Student: The starting design is an antibody Fv against 40S ribosomal protein S19 from Euryarchaeota.

Target sequence: MQKRQIDIVKNHILRRFLNKTMIGMNYVNRQNIHVKKIGGDIVQKAIDELIKDGFLETHHKDCISINPRMLKSIGEHLEKS

Starting design: VH: EVQLVQSGAEVKKPGSSVKVSCKASGGTFNDYVISWVRQAPGQGLEWMGGIDPYDGNTNYAQKFQGRVTITADESTSTAYMELSSLRSEDTAVYYCARSQPNDFGRGSWGQGTLVTVSS VL: NFMLTQPHSVSESPGKTVTISCTRSSGSIGSIAVYWYQQRPGSAPTTVIYRNSKRPSGVPDRFSGSIDSSSNSASLTISGLKTEDEADYYCQSFDISVRSAVFGGGTKLTVL

Predicted structure:
């Protein structure tokens, strides 16, 4: 199955959030999220898709974190990637 | 599968330092936290700290804060743990392991490195 | 900041079933993944259960993991016990608030 570039960026963001424990109330402003060699528009689109997937939740409009209720699903998702 | 290979056993005097290496092969080095765990003779497993190789961010158990330094070299896929001001109580087998809080990688362990601290 | 408590030792006969408990002192056991490691004498630990109940490739299906929210514990169950199962077993979880791995104290399994 061919992976889209945005799917690679989404998985990268999830791993970074897990490694930094950006879960629940430990949130970060989405504008401060950068991925090496990836344009900001793609990063923000990836974040939008992760919110739509339910993997990320929003705080105060522009802040995001991992949805704690989705931790198991995120692990299963990344394992399959 | 990810394999972790550690440096060889060391004998150290009290007050000195030791630096143990952990080379990862297979998989993507930057995707996982590398943790260091030690085990004194006849004792259980004790987490010392870990590093995210992507940006070098570290976190240390409070017991070891100030004495332990964990680093990673992305170009060689190698993590290092340095423990300073060694005491006899630091005699243990030191392991590296790959893990994440909600891990998909299934936690690979290195073979262990015996560090003996004696006068 | 929580602890994981395991029984110090358990024993059972070959062919029987043993369950090793891992009780979390504060916060929900189900809030983050639980891992189980087997350590044979003189060897490094190996993972037998990850993400509460999943087995890595090569681990026999007689090893199973489960979560019990009512007792706030995880369990490792080994059925059809074999003498090679004699080892130390550790549970492990993560404390998100301090970004730390937390290990149980370990359980020595003796197969009589």
């Amino acid at each position: 199955m061919q992976k889209r570039q945005i799917d690679i960026v989404k998985n990268h963001i999830l791993r970074r959030f897990l490694n930094k424990t950006m879960i629940g109330m430990n949130y970060v402003n989405r504008q401060n999220i950068h991925v090496k060699k990836i344009g900001g528009d793609i990063v923000q689109k990836a974040i939008d898709e992760l919110i739509k997937d339910g993997f990320l939740e929003t705080h105060h409009k522009d802040c995001i974190s991992i949805n704690p209720r989705m931790l198991k699903s995120i692990g299963e998702h990344l394992e399959k990637s | 599968e990810v394999q972790l290979v550690q440096s060889g056993a060391e004998v150290k005097k009290p007050g000195s330092s030791v630096k143990v290496s952990c080379k990862a092969s297979g998989g993507t080095f930057n995707d996982y936290v590398i943790s260091w765990v030690r085990q004194a003779p006849g004792q259980g497993l004790e987490w010392m700290g870990g590093i995210d190789p992507y940006d070098g961010n570290t976190n240390y158990a409070q017991k070891f804060q100030g004495r332990v330094t964990i680093t990673a070299d992305e170009s060689t896929s190698t993590a290092y743990m340095e423990l300073s001001s060694l005491r006899s109580e630091d005699t243990a087998v030191y392991y590296c392991a790959r893990s994440q809080p909600n891990d998909f990688g299934r936690g690979s362990w290195g073979q262990g490195t015996l560090v003996t601290v004696s006068s | 900041n929580f602890m994981l408590t395991q029984p110090h030792s358990v024993s059972e006969s070959p062919g029987k079933t043993v369950t090793i408990s891992c009780t979390r002192s504060s916060g929900s056991i189900g809030s983050i993944a639980v891992y189980w490691y087997q350590q044979r004498p003189g060897s490094a630990p190996t993972t037998v259960i990850y993400r509460n109940s999943k087995r890595p490739s090569g681990v026999p299906d007689r090893f199973s993991g489960s979560i019990d929210s009512s007792s706030n514990s995880a369990s490792l169950t080994i059925s059809g016990l074999k003498t090679e199962d004699e080892a130390d077993y550790y549970c492990q979880s993560f404390d998100i608030s301090v970004r730390s791995a937390v290990f149980g104290g370990g359980t020595k399994l003796t197969v009589l």

How does it sit on the target?

Tutor: I'll mark binder residues HC or LC, for heavy or light chain, and number each chain sequentially. Unmarked residues are the target's. The site is largely helical. HC Asp52 and HC Asp55 form salt bridges with Arg16 and Lys20, while HC Tyr54 rests against His12 and Arg16. The third HC loop reaches Leu18, Asn19, Leu71 and Leu78. LC Arg51 and HC Arg106 pair with Glu79, and LC Ile96 meets Ile23.

None of these binders has been made or tested, so structures and outcomes alike are computed predictions.

Student: Is the LC Asn52 to Asp design predicted to be the better binder?

Tutor: Yes, predicted better. Neither side chain holds a steady contact with the target, so direct contacts don't explain the gain. The new negative charge may be attracted to nearby Lys72. This design becomes the parent sequence, the one that edits are made on and compared with.

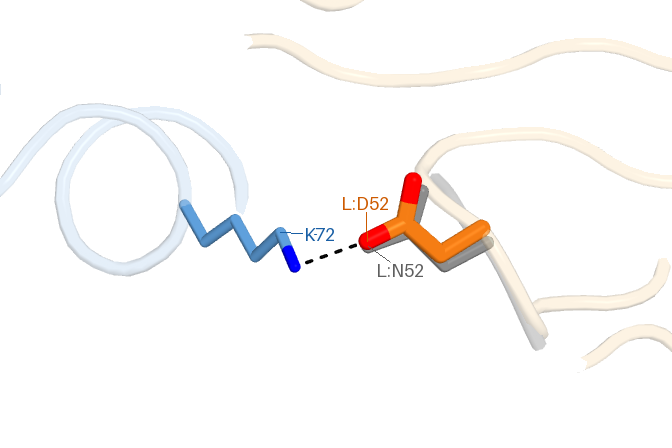
LC Asn52 to Asp near target Lys72, with the old side chain gray, the new one orange and the target's residues blue. Only one of the repeated predictions is pictured each time, with dashes for its possible hydrogen bonds; some don't hold up in repeat predictions, and the text doesn't count them.

Student: True or false: compared with the parent sequence, HC Pro101 to Thr changes binding very little.

Tutor: False; predicted binding improves. Both residues lie against Leu18, but elsewhere the backbone of LC Gly30 gains a hydrogen bond to Lys72. Proline restricts the backbone, so replacing it may let the loop settle more comfortably. The edit is kept.

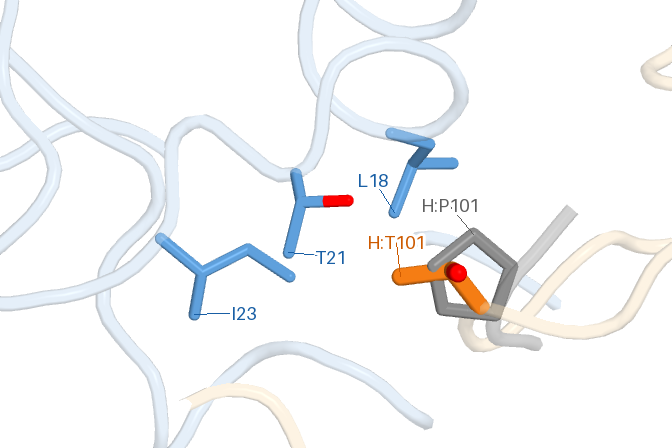
HC Pro101 to Thr, with target Leu18, Thr21 and Ile23.

Student: What's the binding verdict on HC Asn30 to Glu with HC Val33 to Lys?

Tutor: Unfavorable: much weaker predicted binding. In the parent sequence, the HC Asn30 backbone hydrogen-bonds to Arg16, and HC Val33 touches Asn19. The variant can't be placed reliably, so its contacts are unknown. A long, positive lysine may fit poorly near this basic helix, but either edit could be responsible. Both are dropped.

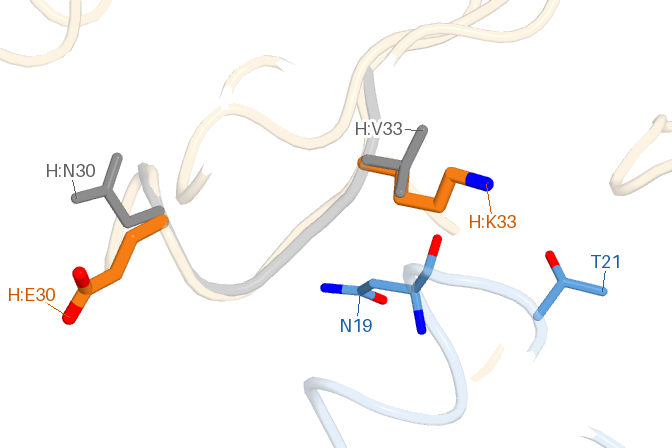
HC Asn30 to Glu and HC Val33 to Lys, laid onto the earlier design's pose, with target Asn19 and Thr21.

Student: Choose one label for LC Ile32 to Tyr: beneficial, detrimental, or neutral.

Tutor: Detrimental, by a large predicted margin. The isoleucine makes a hydrophobic contact with Leu71, whereas the tyrosine design has no dependable binding arrangement. Perhaps there is too little room for the ring. Isoleucine stays.

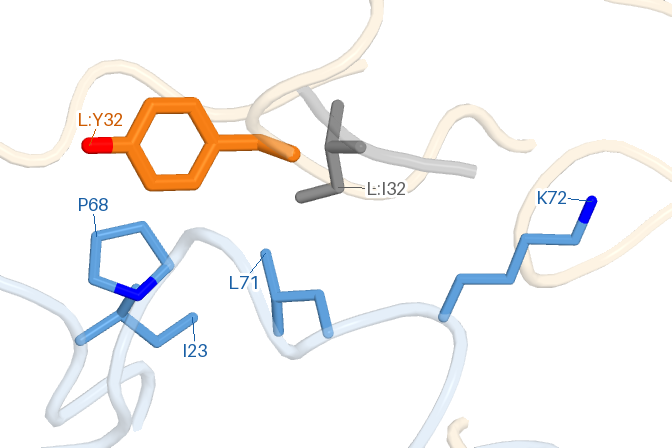
LC Ile32 to Tyr, with target Ile23, Pro68, Leu71 and Lys72.

Student: Is LC Ser31 to Asp predicted to give a better binder?

Tutor: No, predicted worse. Serine grazes Pro68 and Leu71, and aspartate only brushes Leu71 and Lys72. Some polar contacts appear elsewhere, but LC Ile32 leaves Leu71 and LC Arg51 loses a salt bridge with Glu76. Those losses may outweigh the gains. The edit is dropped.

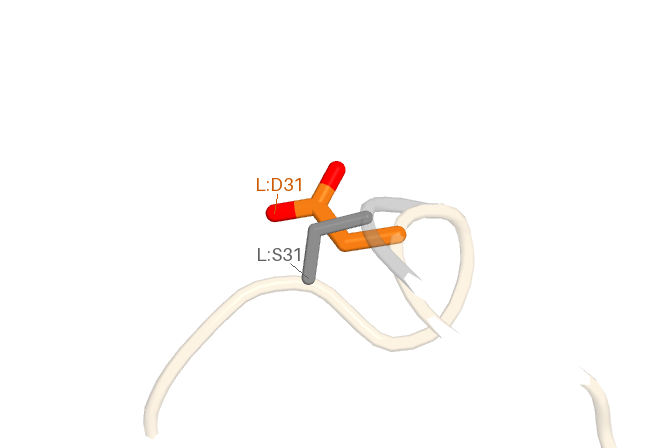
LC Ser31 to Asp, with no target residue close enough to be drawn.

Student: True or false: LC Ser31 to Met with LC Ile96 to Phe makes little difference to binding.

Tutor: False; predicted binding deteriorates. Methionine settles against Pro68, and phenylalanine adds Thr21 and Leu71 to the existing Ile23 contact. However, LC Ile32 again loses Leu71, and LC Arg51 its bridge to Glu76. The larger side chains may displace useful neighbors, though their effects can't be separated. Neither is kept.

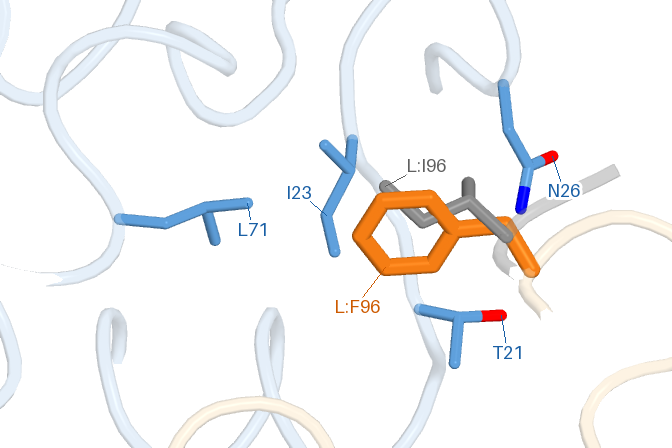
LC Ile96 to Phe, with target Thr21, Ile23, Asn26 and Leu71.

Student: What's the binding verdict on LC Ile96 to Leu?

Tutor: Indifferent: no real change is predicted. Leucine meets Ile23 just as isoleucine does, suggesting that either hydrophobic side chain of this size serves. The parent sequence keeps isoleucine.

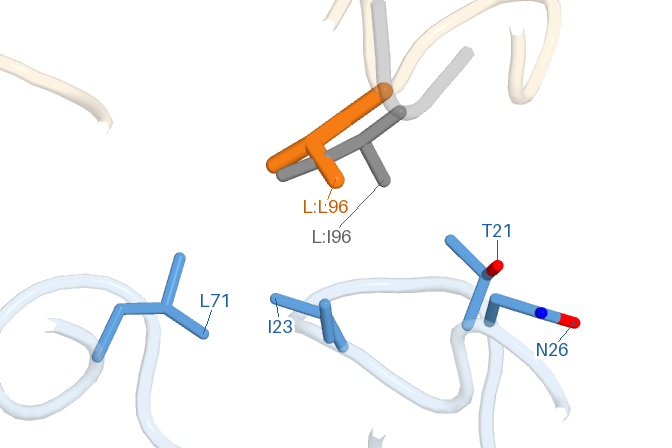
LC Ile96 to Leu, with target Thr21, Ile23, Asn26 and Leu71.

Student: Is HC Asn102 to Ile beneficial, detrimental, or neutral?

Tutor: Beneficial, in the prediction. Asparagine touches Leu71 and hydrogen-bonds to its backbone, while isoleucine only skims Leu18 and Ile23. Meanwhile HC Asp52 gains a hydrogen bond and close contact with Asn19, and HC Tyr54 reaches Lys36. A nonpolar residue may suit these surroundings, or the benefit may come from better seating of the neighboring loop. The edit joins the parent sequence.

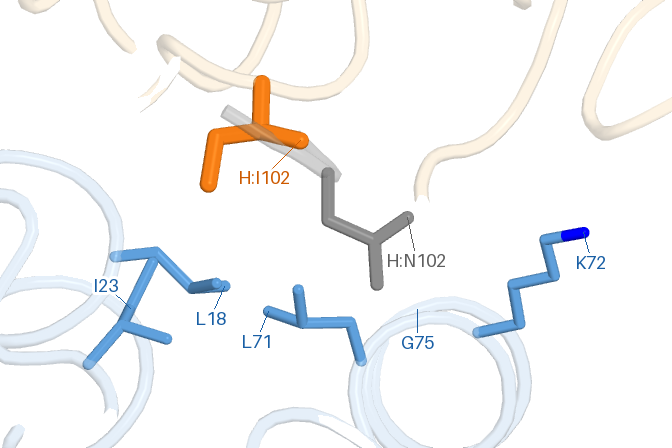
HC Asn102 to Ile, with target Leu18, Ile23, Leu71, Lys72 and Gly75.

Student: Is the LC Arg51 to Lys design expected to bind better?

Tutor: No, predicted far worse. Arginine lies along Gly75 and Glu76 and forms a salt bridge with Glu79. Lysine keeps that bridge and the Gly75 contact, even adding a hydrogen bond to the Gly75 backbone, but loses Glu76. The contacts hardly explain so large a drop; arginine's broad, flat tip may fit this helix better. Arginine stays.

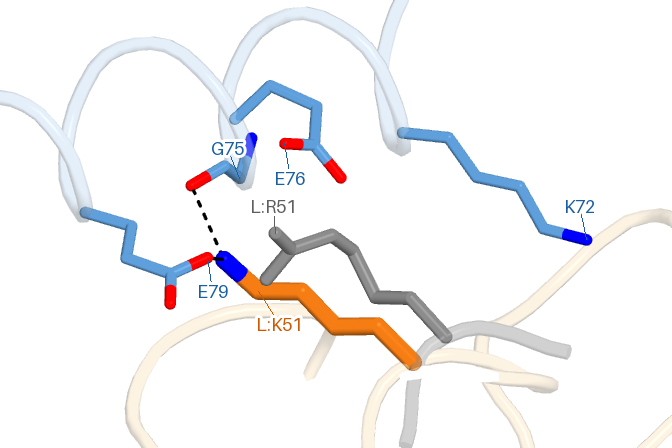
LC Arg51 to Lys, with target Lys72, Gly75, Glu76 and Glu79.

Student: True or false: HC Val33 to Leu with LC Ile96 to Phe changes binding very little.

Tutor: False; modelled binding deteriorates sharply. Leucine still touches Asn19, and phenylalanine again spreads beyond Ile23 to Thr21 and Leu71. Despite gains elsewhere, HC Asp52 and HC Asn57 lose their hydrogen bonds to Asn19. Extra bulk may disturb that network, but neither edit is isolated. Both are dropped.

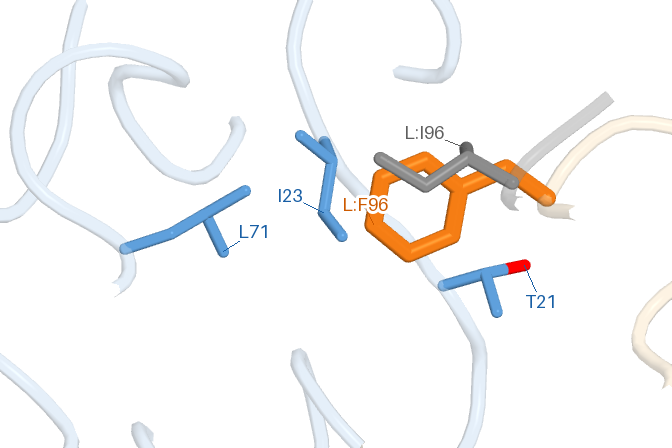
LC Ile96 to Phe, with target Thr21, Ile23 and Leu71.

Student: What's the verdict on LC Arg51 to Asn?

Tutor: Unfavorable: much weaker binding is predicted. Asparagine touches Lys72 and hydrogen-bonds to its backbone, giving up Gly75, Glu76 and the Glu79 salt bridge. Taken with the lysine result, this suggests that arginine's shape and reach matter alongside its charge. The parent sequence is unchanged.

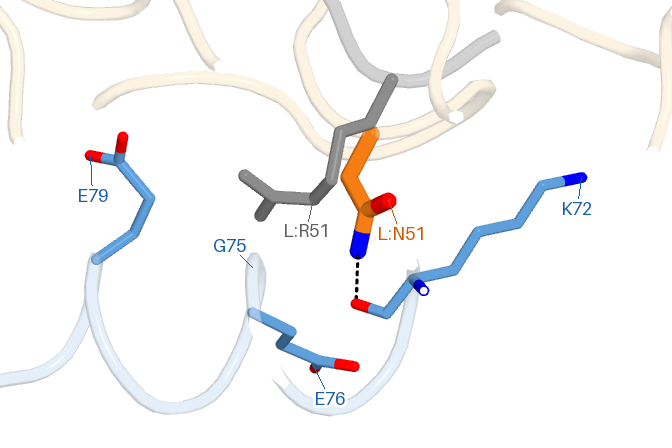
LC Arg51 to Asn, with target Lys72, Gly75, Glu76 and Glu79.

Student: Choose a label for LC Asp52 to Asn: beneficial, detrimental, or neutral.

Tutor: Detrimental, with a large predicted loss. In the current parent sequence, this aspartate forms a salt bridge with Lys72. Returning to asparagine leaves no steady contact there, and HC Asp52 and HC Asn57 also lose their hydrogen bonds to Asn19. Aspartate and asparagine are similar in size, so the charge probably matters. Aspartate stays.

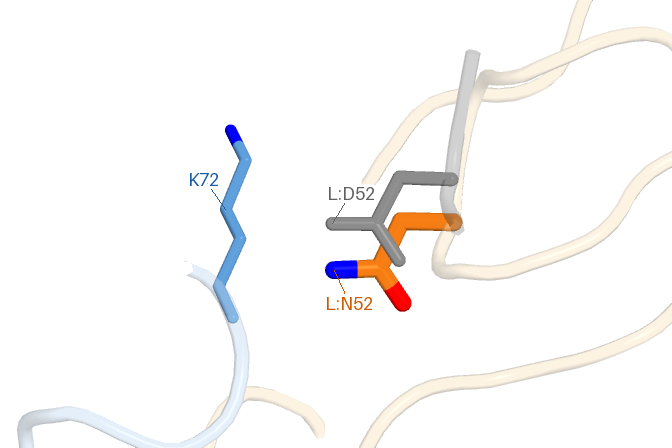
LC Asp52 to Asn, with target Lys72.

Student: Is HC Tyr54 to Arg predicted to make the better binder?

Tutor: No, predicted far worse. Tyrosine nestles against His12, Arg16 and Lys36 and hydrogen-bonds to the Lys36 backbone. Arginine gives that up and puts a positive charge beside Arg16, which also loses its salt bridge to HC Asp52. Repulsion and the missing ring probably both contribute. The edit is dropped.

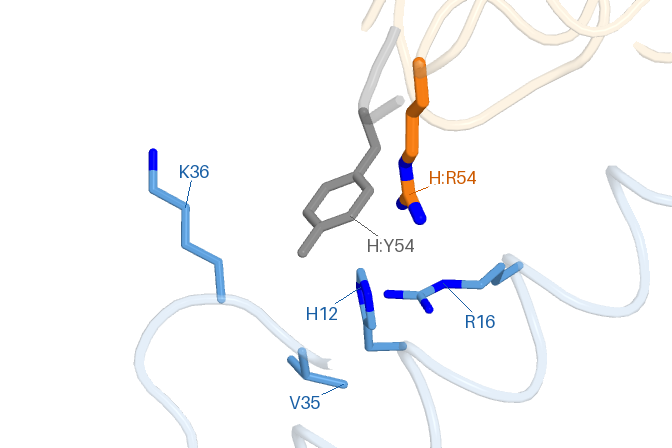
HC Tyr54 to Arg, with target His12, Arg16, Val35 and Lys36.

Student: True or false: compared with the parent sequence, HC Tyr54 to Arg with HC Ser99 to Gly changes binding very little.

Tutor: False; predicted binding deteriorates greatly. The arginine now hydrogen-bonds to His12 but remains close to Arg16, whose bridge to HC Asp52 is again lost. Neither serine nor glycine at HC position 99 steadily touches the target. The glycine doesn't rescue the arginine design, and neither edit is kept.

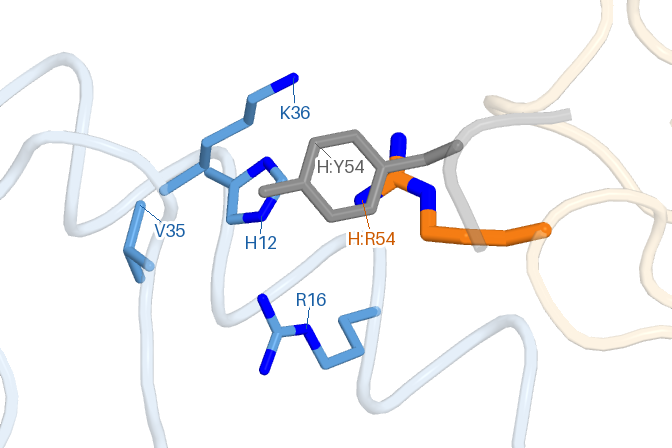
HC Tyr54 to Arg in the paired design, with target His12, Arg16, Val35 and Lys36.

Student: What's the binding verdict on HC Asp55 to Glu with LC Asp52 to Arg?

Tutor: Unfavorable: far weaker computed binding. The aspartates pair with Lys20 and Lys72, respectively, and the variant has no trustworthy placement. Arginine might repel Lys72, which would fit the asparagine result at that position, but the longer glutamate could also contribute. Both aspartates stay.

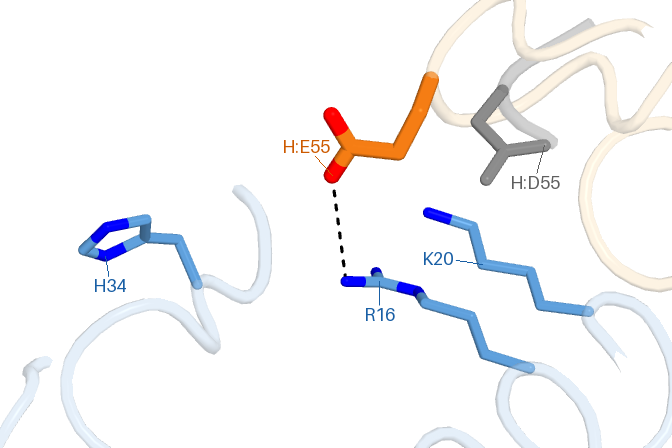
HC Asp55 to Glu, with target Arg16, Lys20 and His34.

Student: Choose one label for HC Asp103 to Val with HC Arg106 to Phe: beneficial, detrimental, or neutral.

Tutor: Beneficial, as modelled. The aspartate has no steady partner on the target, whereas valine rests against Leu18. Phenylalanine gives up arginine's salt bridge with Glu79 and makes no lasting contact of its own. Nearby, HC Phe104 gains contact with Leu18, and HC Ile102 meets Asn19, hydrogen-bonding through its own backbone. Better hydrophobic cover for Leu18 is a plausible reason, but neither edit can be credited alone. Both enter the parent sequence.

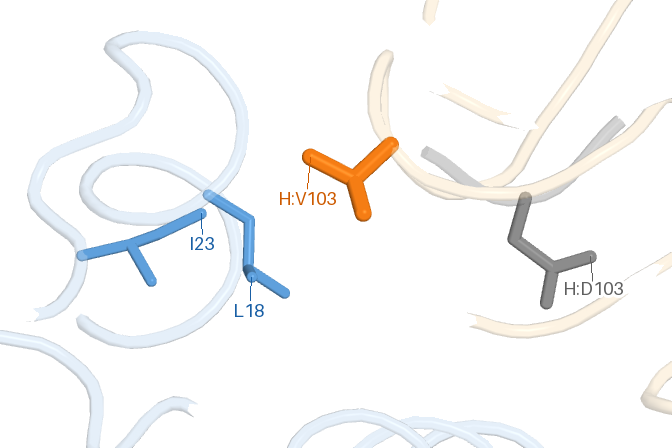
HC Asp103 to Val, with the old binder laid onto the new pose, beside target Leu18 and Ile23.

Student: Is the LC Ala33 to Gly design predicted to be the better binder?

Tutor: No, predicted comparable. Both residues only graze Lys72. HC Asp31 gains a salt bridge with Arg15 and HC Gln100 a hydrogen bond to the Leu78 backbone, while HC Phe104 loses Ile74. These shifts may offset one another. Alanine stays.

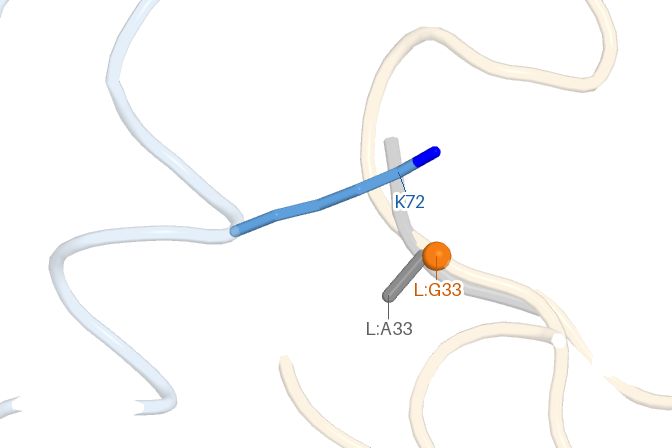
LC Ala33 to Gly, with target Lys72.

Student: Which design comes out best overall?

Tutor: The one carrying LC Asn52 to Asp, HC Pro101 to Thr, HC Asn102 to Ile, HC Asp103 to Val and HC Arg106 to Phe. It is predicted to bind far better than the starting design, and its interface is modelled with confidence.

Its sequence: VH: EVQLVQSGAEVKKPGSSVKVSCKASGGTFNDYVISWVRQAPGQGLEWMGGIDPYDGNTNYAQKFQGRVTITADESTSTAYMELSSLRSEDTAVYYCARSQTIVFGFGSWGQGTLVTVSS VL: NFMLTQPHSVSESPGKTVTISCTRSSGSIGSIAVYWYQQRPGSAPTTVIYRDSKRPSGVPDRFSGSIDSSSNSASLTISGLKTEDEADYYCQSFDISVRSAVFGGGTKLTVL

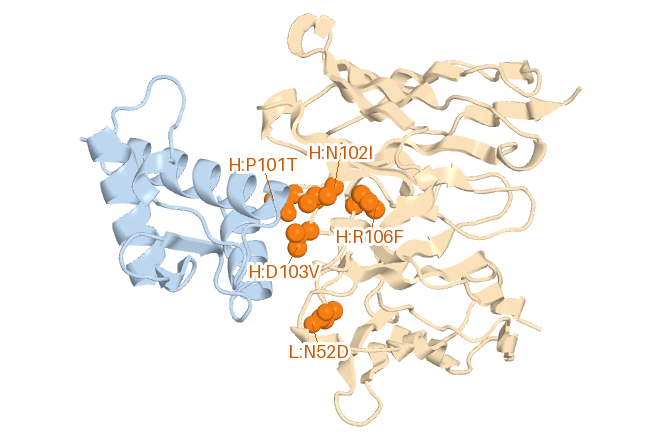
The whole final complex, with the target pale blue, the binder pale orange and the side chains that differ from the start as orange spheres.

Student: So what does this target want from a binder?

Tutor: The predictions favor acidic partners for its basic residues: HC Asp52 for Arg16, HC Asp55 for Lys20 and LC Asp52 for Lys72. They favor arginine at LC position 51, facing Gly75, Glu76 and Glu79, and the ring of HC Tyr54 against His12, Arg16 and Lys36. Hydrogen bonds from the HC loops to Asn19 also appear worth preserving.

Around Leu18, they favor an uncharged, largely hydrophobic loop of HC Thr101, HC Ile102, HC Val103 and HC Phe104. Medium-sized aliphatic side chains suit the neighboring patch: LC Ile32 on Leu71, and isoleucine or leucine at LC position 96 on Ile23.

They argue against a positive charge beside Arg16, removing the acid facing Lys72, and replacing LC Arg51, even with lysine. Designs with larger side chains at HC position 33 or LC positions 31, 32 and 96 also fare worse, although several of those edits appear only in pairs. Added bulk is not favored where it costs contacts the binder already has.